Researcher: A phenylalanine on one of the target's strands sits where the binder's last strand runs alongside it. The target is an FeS cluster biogenesis domain-containing protein from unclassified Bacillota, possibly a single domain of it.

Target sequence: MRITDNAKIVLQKVMLENERDCLWVGLQETCCGTSISVALAIAAEDDKVIEINGVPVIMQLEAVERADSIEIDEKDGQLFFNDTQAADCANCSH

Starting minibinder, 86 residues: QSLKDFDILFWAENIGGERMNPVALRRGNYQAIFYPKDDASIEEVFRLAREALDRAGEREPEFRGFSDEDIRRIAKVAKYIRFVRR

Here is the predicted structure of the unmutated complex.
């Protein structure tokens, strides 16, 4: 996983505003399979926190390989999770 | 209810060929999920979040009693965090 300098600024702002201290990265079940999911989190003492471009991250072990295709960027004050491995599922409905 | 007691999760999902930015409020084994479109306005995200929390609250009391301010905070965070495929 990569985080750009501009994305770091927005992440730090959003985490502070929401009283969170790290980014949680894991897998979410979708109708097309599993996808990378993120959460604003509070690290517990037994959490393994890594740094990615100075951002504290808790990464679920199962997400590590999938997260390698993710870059977190910023545009116009929004965070963008660029993912070239995301599946298209035209037959899924909600 | 206090928003600080919930995880707020985001991911990307393509549904029927449409890009979505799903959001979940999760506490323990329960979650309320809603599916704003990639280009949804903050007002649309607010409406979707209220509907999802109302629906979850029918079965799980922990999802009841969020203020309009709490729901606006959820919608604001959702507009900060978007999944995009290139």
């Amino acid at each position: 996983m990569r985080i750009t300098d501009n994305a770091k600024i927005v992440l730090q702002k959003v985490m502070l505003e929401n009283e969170r201290d790290c980014l949680w990265v894991g897998l979410q079940e979708t109708c097309c399979g599993t996808s990378i999911s993120v959460a604003l989190a509070i690290a517990a003492e037994d959490d393994k926190v890594i740094e990615i471009n100075g951002v504290p991250v808790i990464m679920q072990l199962e997400a590590v390989e999938r997260a390698d295709s993710i870059e977190i960027d910023e545009k116009d004050g929004q965070l963008f999770f660029n993912d070239t491995q995301a599946a298209d599922c035209a037959n899924c409905s909600h | 209810q206090s928003l600080k007691d919930f995880d707020i999760l985001f991911w990307a999902e393509n549904i029927g060929g449409e890009r979505m930015n799903p959001v979940a409020l999760r506490r323990g084994n329960y979650q309320a999920i809603f599916y704003p479109k990639d280009d949804a306005s903050i007002e649309e995200v607010f409406r979707l979040a209220r509907e999802a929390l109302d629906r979850a609250g029918e079965r799980e009391p922990e999802f009841r009693g969020f203020s309009d301010e709490d729901i606006r905070r959820i919608a604001k965070v959702a507009k900060y965090i978007r999944f995009v495929r290139r």

How do they meet?

Modeller: That phenylalanine is target F81, contacted by binder I81 and F83. The binder's last strand pairs with the backbone at target L79 and F81, and its first strand pairs with target V38. All structures and binding outcomes here are model predictions, not measurements.

Researcher: Round 1 makes W11F/N14L/E44D. Binder W11 rests on target Q28 and S37, N14 hydrogen-bonds to target D88, and E44 has no stable contact. What happens?

Modeller: It scores below the start, which remains the incumbent. The model cannot place the variant with confidence. A smaller ring or a lost polar bond could be responsible, but the changes cannot be separated.

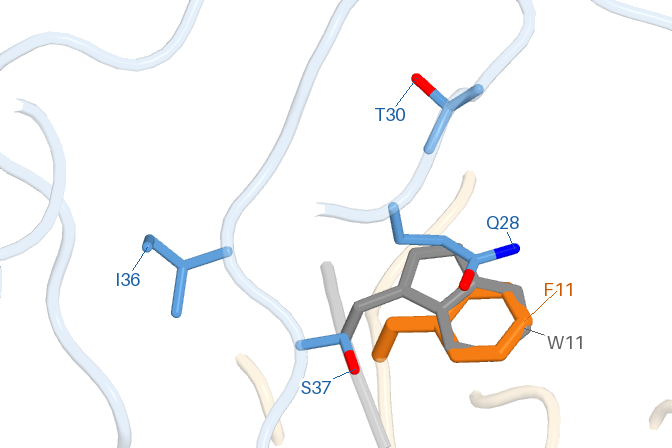
Binder W11F near target Q28, T30 and S37, with the old side chain gray, the new one orange and target residues blue. The close-ups each come from a single predicted structure, whose polar contacts are dashed; the discussion ignores those that don't recur across predictions.

Researcher: Round 2 is I15M/I81Q. Binder I15 lies against target H94, and I81 against target F81.

Modeller: It is predicted to bind worse and is dropped. The binder shifts, M15 only grazes target D88, C89 and C92, and Q81 has no lasting partner. A polar amide probably suits the phenylalanine ring poorly, though I15M may contribute.

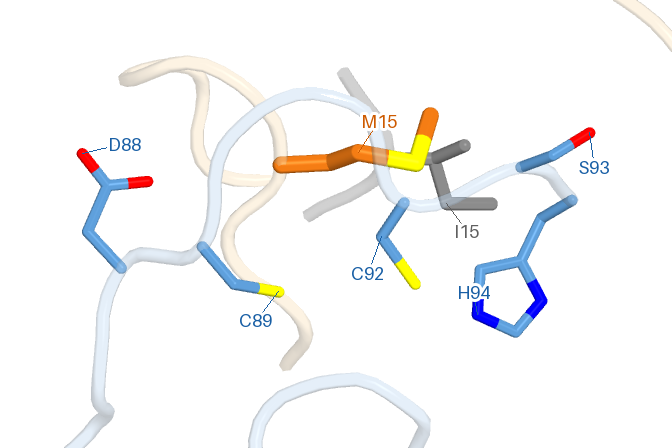
Binder I15M near target D88, C89, C92 and H94, with the old binder laid onto the new pose.

Researcher: Round 3 brings L9I/I33T. Binder L9 brushes target W24, Q28 and S37 through A39, while I33 holds no target contact.

Modeller: The predicted effect is positive, making this the incumbent. I9 brushes the same patch except Q28, and T33 stays uninvolved. Both new residues are beta-branched, which suits strands, but the contacts do not explain the gain.

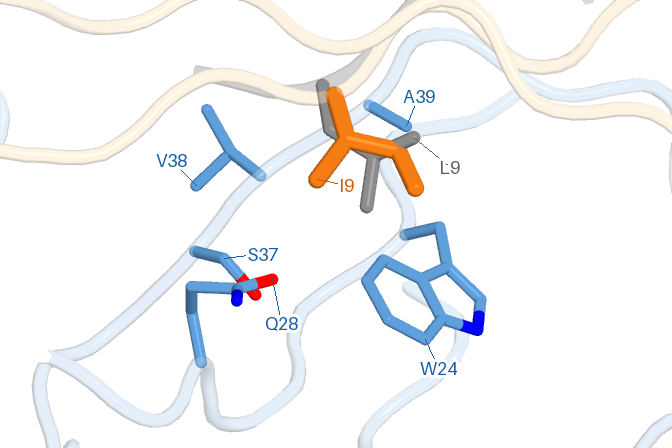
Binder L9I beside target W24, Q28, S37, V38 and A39.

Researcher: What about I8V/Y80S in round 4? Binder I8 skims target V38, A39 and L40. Y80 leans on target V14 and shares backbone hydrogen bonds with target L79.

Modeller: The variant scores far below the incumbent and is discarded. No reliable pose emerges. Both changes shrink a side chain, and serine is probably too small and polar to cover the valine on the target's helix.

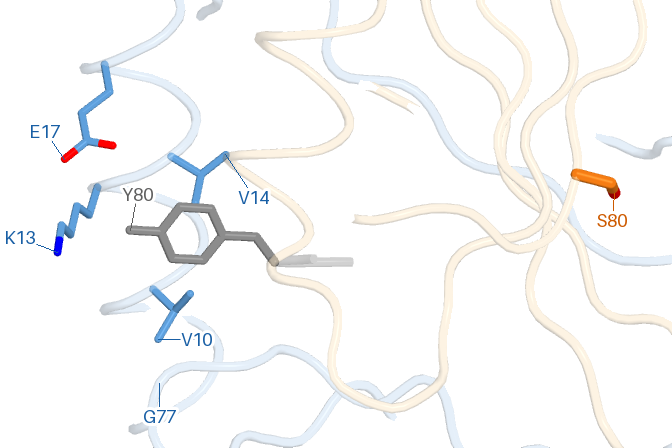
Binder Y80S near target V10, V14 and E17, with the variant laid onto the earlier design's pose.

Researcher: Round 5 is E13Y/R85K. Binder E13 sits against target T30 and hydrogen-bonds to the backbone of target C31. R85 rests on target A86.

Modeller: By the model, it is much less likely to bind, so the incumbent stays. The pose moves, Y13 just reaches target H94, and K85 finds no regular partner. Tyrosine may fit this loop badly, and keeping a positive charge at 85 does not rescue the pair.

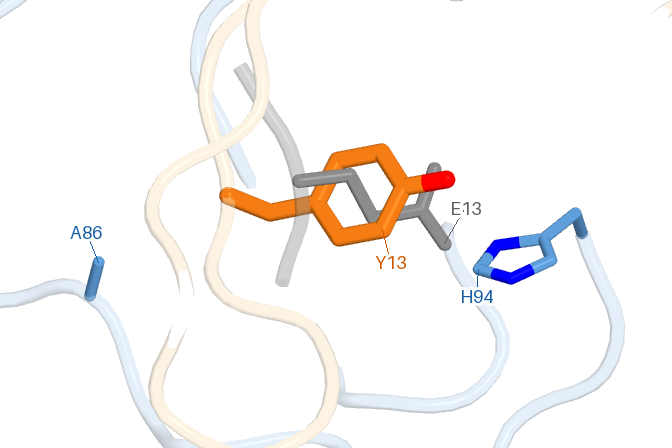
Binder E13Y near target A86 and H94, with the old binder laid onto the new pose.

Researcher: Round 6 combines I9T/Y35A/R85M. Binder I9 lightly touches target W24 and S37 through A39, Y35 grazes target H94, and R85 meets target A86.

Modeller: It scores below the incumbent and is set aside. T9 loses W24 and A35 loses H94, while M85 still lies on A86. Trimming the binder's strand residues may cost packing, and methionine gives up a charge near target D88.

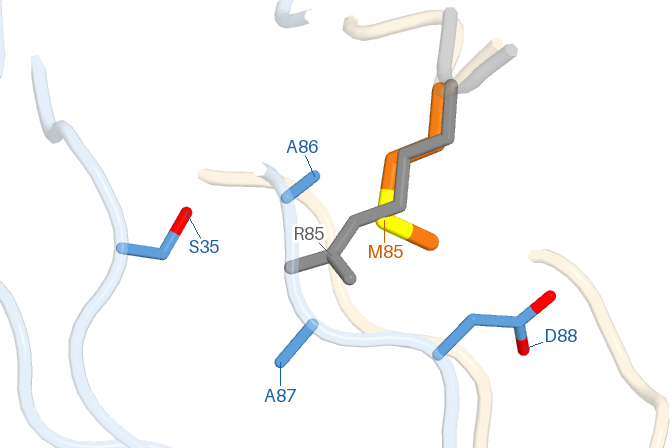
Binder R85M beside target A86, A87 and D88.

Researcher: Round 7 has F6N/I15E/Y35L. Binder F6 brushes target R20, I15 lies on target S93 and H94, and Y35 skims H94.

Modeller: The predicted effect is negative, and nothing carries forward. N6 now meets target W24, E15 meets target C92, and L35 has no firm contact. Binder E13 also loses its bond to target C31. Replacing greasy residues with polar ones may outweigh the new contacts.

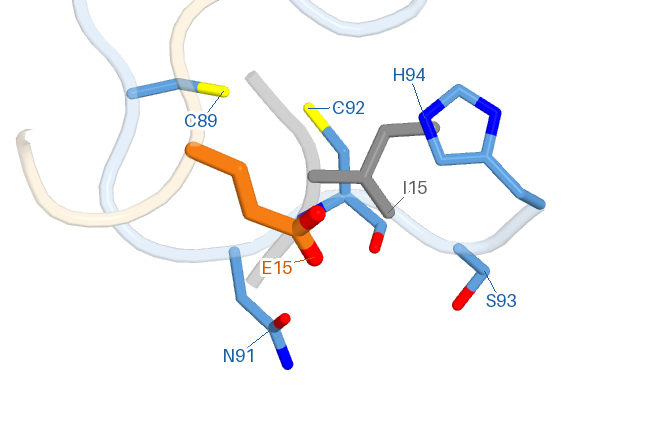
Binder I15E near target C92, S93 and H94.

Researcher: Round 8 is P22A/Q31R/Y80L. Binder P22 and Q31 have no stable target contacts. Y80 covers target V14 and pairs with the backbone of target L79.

Modeller: This is predicted to bind better and becomes the incumbent. L80 keeps the backbone pairing and nestles against target V10, V14 and L79. R31 hydrogen-bonds to target Q28, A22 makes no contact, and binder R73 gains a salt bridge to target E19, though some contacts elsewhere fade. Leucine plausibly fits this aliphatic patch better than tyrosine, but the credit belongs to the whole set.

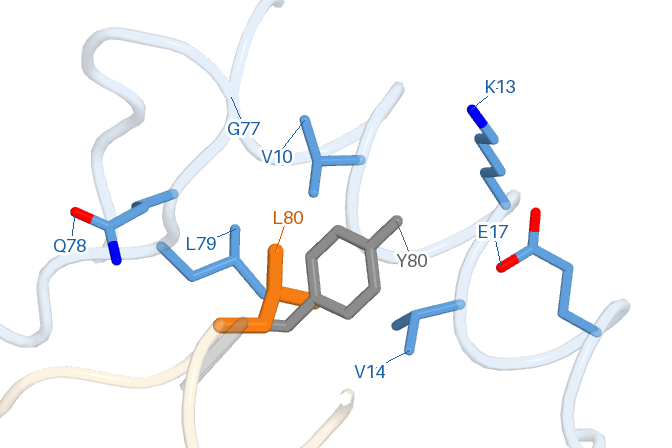
Binder Y80L among target V10, V14 and L79.

Researcher: Round 9 makes E44D/D68E. Both are binder helix positions without a consistent target contact.

Modeller: It scores about level, so the incumbent stands. Neither new residue engages the target, and both keep their charge. That suggests E44D was not the main trouble in round 1.

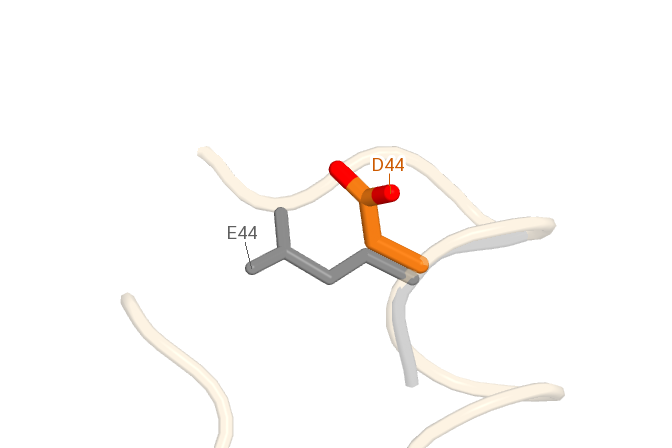
Binder E44D, with no target residue close enough to draw.

Researcher: And P36Y/D54E in round 10? Binder P36 is on a strand and D54 on a helix, neither in regular contact with the target.

Modeller: It scores far above the incumbent and replaces it. Neither new residue engages the target, but binder A12 gains a backbone hydrogen bond to target S35. Removing proline may regularize the sheet, and glutamate favors helices more than aspartate does. Those are guesses, since the contacts explain little of so large a gain.

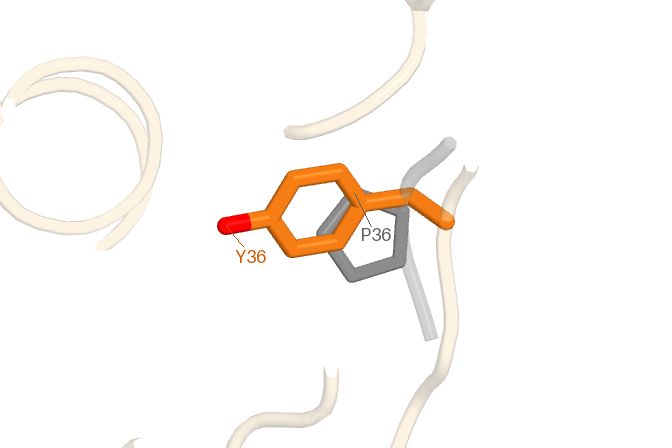
Binder P36Y, with no target residue near enough to show.

Researcher: Round 11 is F10L/L80Q. Binder F10 meets target V38 through both backbone and side chain, and L80 sits against target V10, V14 and L79.

Modeller: The model rates it less likely to bind, and it is not kept. L10 preserves both kinds of contact, whereas Q80 retains only the backbone pairing. Together with the serine variant, this suggests that binder position 80 needs a hydrophobic side chain.

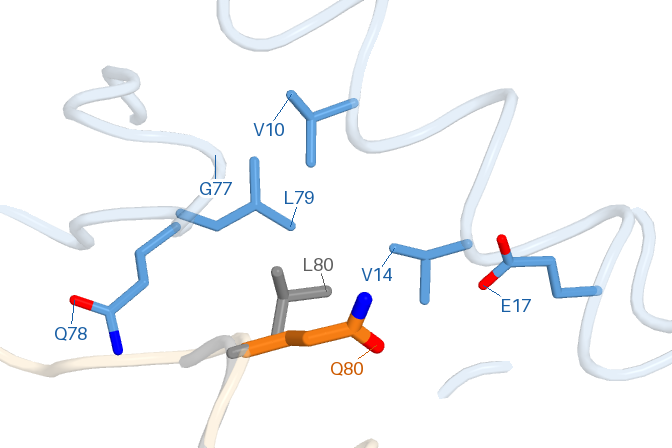
Binder L80Q facing target V10, V14 and L79.

Researcher: Round 12 brings E13R/I81V/R85F. Binder E13 touches target T30, and I81 touches target F81. R85 lies along target A86 and D88, forming a salt bridge with the latter.

Modeller: It is predicted to bind far worse, leaving the incumbent in place. R13 and V81 keep their partners, but F85 disengages, and binder N14 and R86 lose contacts with target C89 and N82. Losing the salt bridge may loosen this region, although the charge reversal at 13 or the smaller valine could also matter.

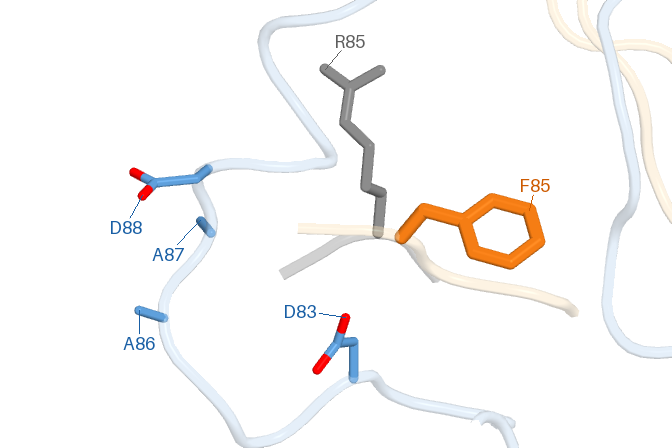
Binder R85F near target A86, A87 and D88.

Researcher: Round 13 makes G16T/R82L. Binder G16 grazes target C92. R82 pairs with the backbone at target L79 and F81 and rests on target F80.

Modeller: It scores below the incumbent and is dropped. L82 keeps those contacts, and T16 brushes target C92 through H94, but binder N14 loses its bond to target C89. Threonine may restrict a loop that glycine leaves flexible, though the cause is unclear.

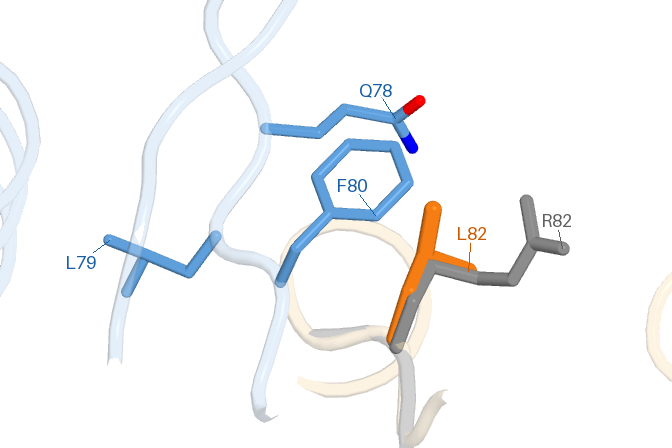
Binder R82L beside target Q78, L79 and F80.

Researcher: Round 14 is F10I/E13Q. Binder F10 covers target V38 and pairs with its backbone, while E13 lies on target T30.

Modeller: The predicted effect is negative, so the incumbent holds. Q13 still meets T30. I10 keeps the backbone bond but loses the side-chain packing, and binder I81 now touches V38. The ring may cover that valine better, though the lost charge at 13 is another candidate.

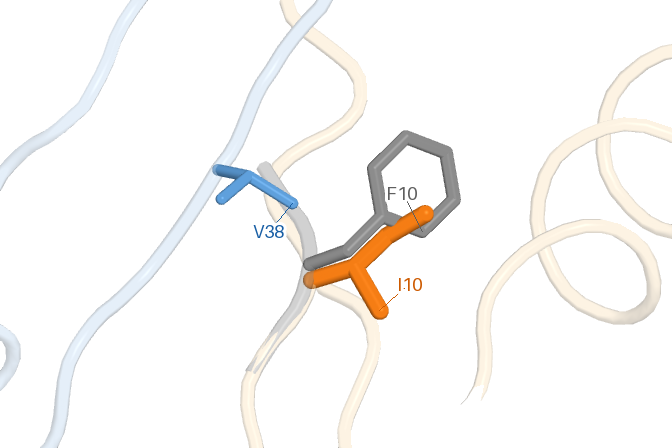
Binder F10I next to target V38.

Researcher: Round 15 has N14E/R59K. Binder N14 hydrogen-bonds to the backbone of target C89, and R59 has no stable target contact.

Modeller: Predicted binding is essentially unchanged, and the incumbent stays. E14 keeps the bond to C89 despite sitting near the like charge of target D88, and K59 remains uninvolved. The preserved bond may matter more than the repulsion.

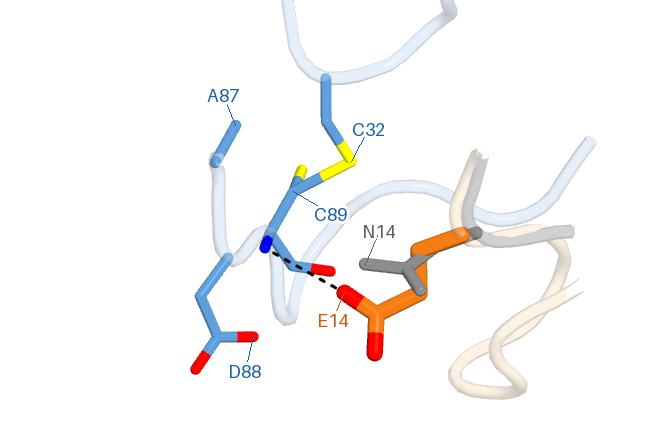
Binder N14E near target D88 and C89.

Researcher: Round 16 is G17S/I81M. Binder G17 skims target C92, and I81 rests on target F81.

Modeller: It scores about the same and is not adopted. S17 loses the faint contact, while M81 reaches both target V38 and F81. This hydrophobic spot seems to accept methionine without clear benefit.

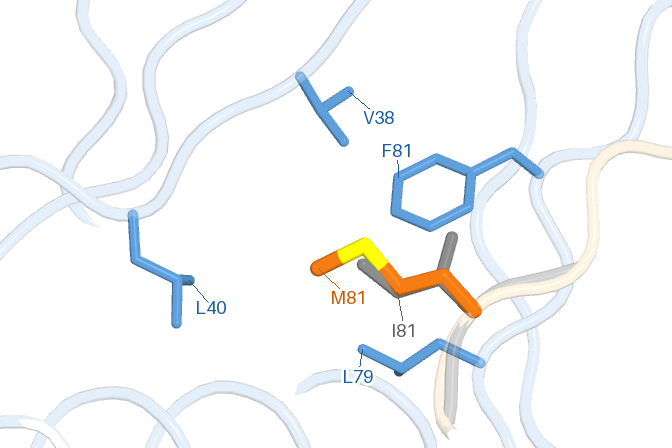
Binder I81M near target V38, L79 and F81.

Researcher: Which design is best overall?

Modeller: The round 10 design, carrying L9I/P22A/Q31R/I33T/P36Y/D54E/Y80L. It is predicted to bind far better than the start, and its modelled interface is confident.

Final sequence: QSLKDFDIIFWAENIGGERMNAVALRRGNYRATFYYKDDASIEEVFRLAREALERAGEREPEFRGFSDEDIRRIAKVAKLIRFVRR

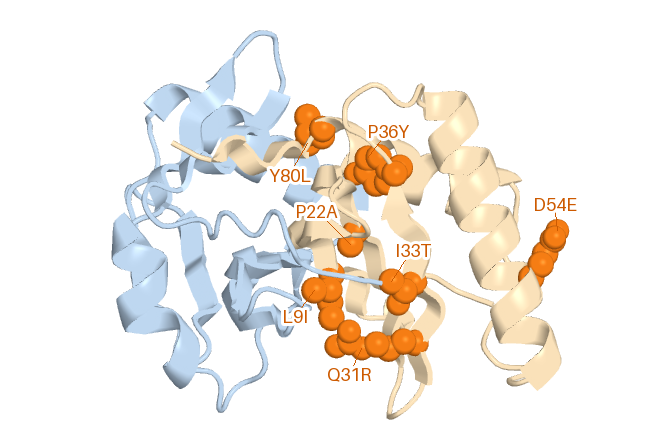
The final complex, with the target pale blue, the binder pale orange and side chains that differ from the start as orange spheres.

Researcher: So what does this target want from a binder?

Modeller: The predictions favor backbone pairing on two fronts: binder F10 and A12 with target S35 and V38, and binder 79 through 86 with target Q78 through D83. They favor hydrophobic cover around it, with leucine at binder 80 for target V10, V14 and L79, phenylalanine at 10 for target V38, and isoleucine or methionine at 81, alongside F83, for target F81.

At the edges, they favor keeping binder W11 against target Q28 and S37, E13 by target T30, and a hydrogen-bonding side chain at 14. Binder R73 and R85 pair with target E19 and D88. Positions outside the interface deserve attention too, since the largest predicted gain comes from such a pair.

The predictions argue against polar residues at binder 80 and 81, and against replacing binder F10, E13 or R85. Every round combines changes, so these preferences for single positions remain inferences.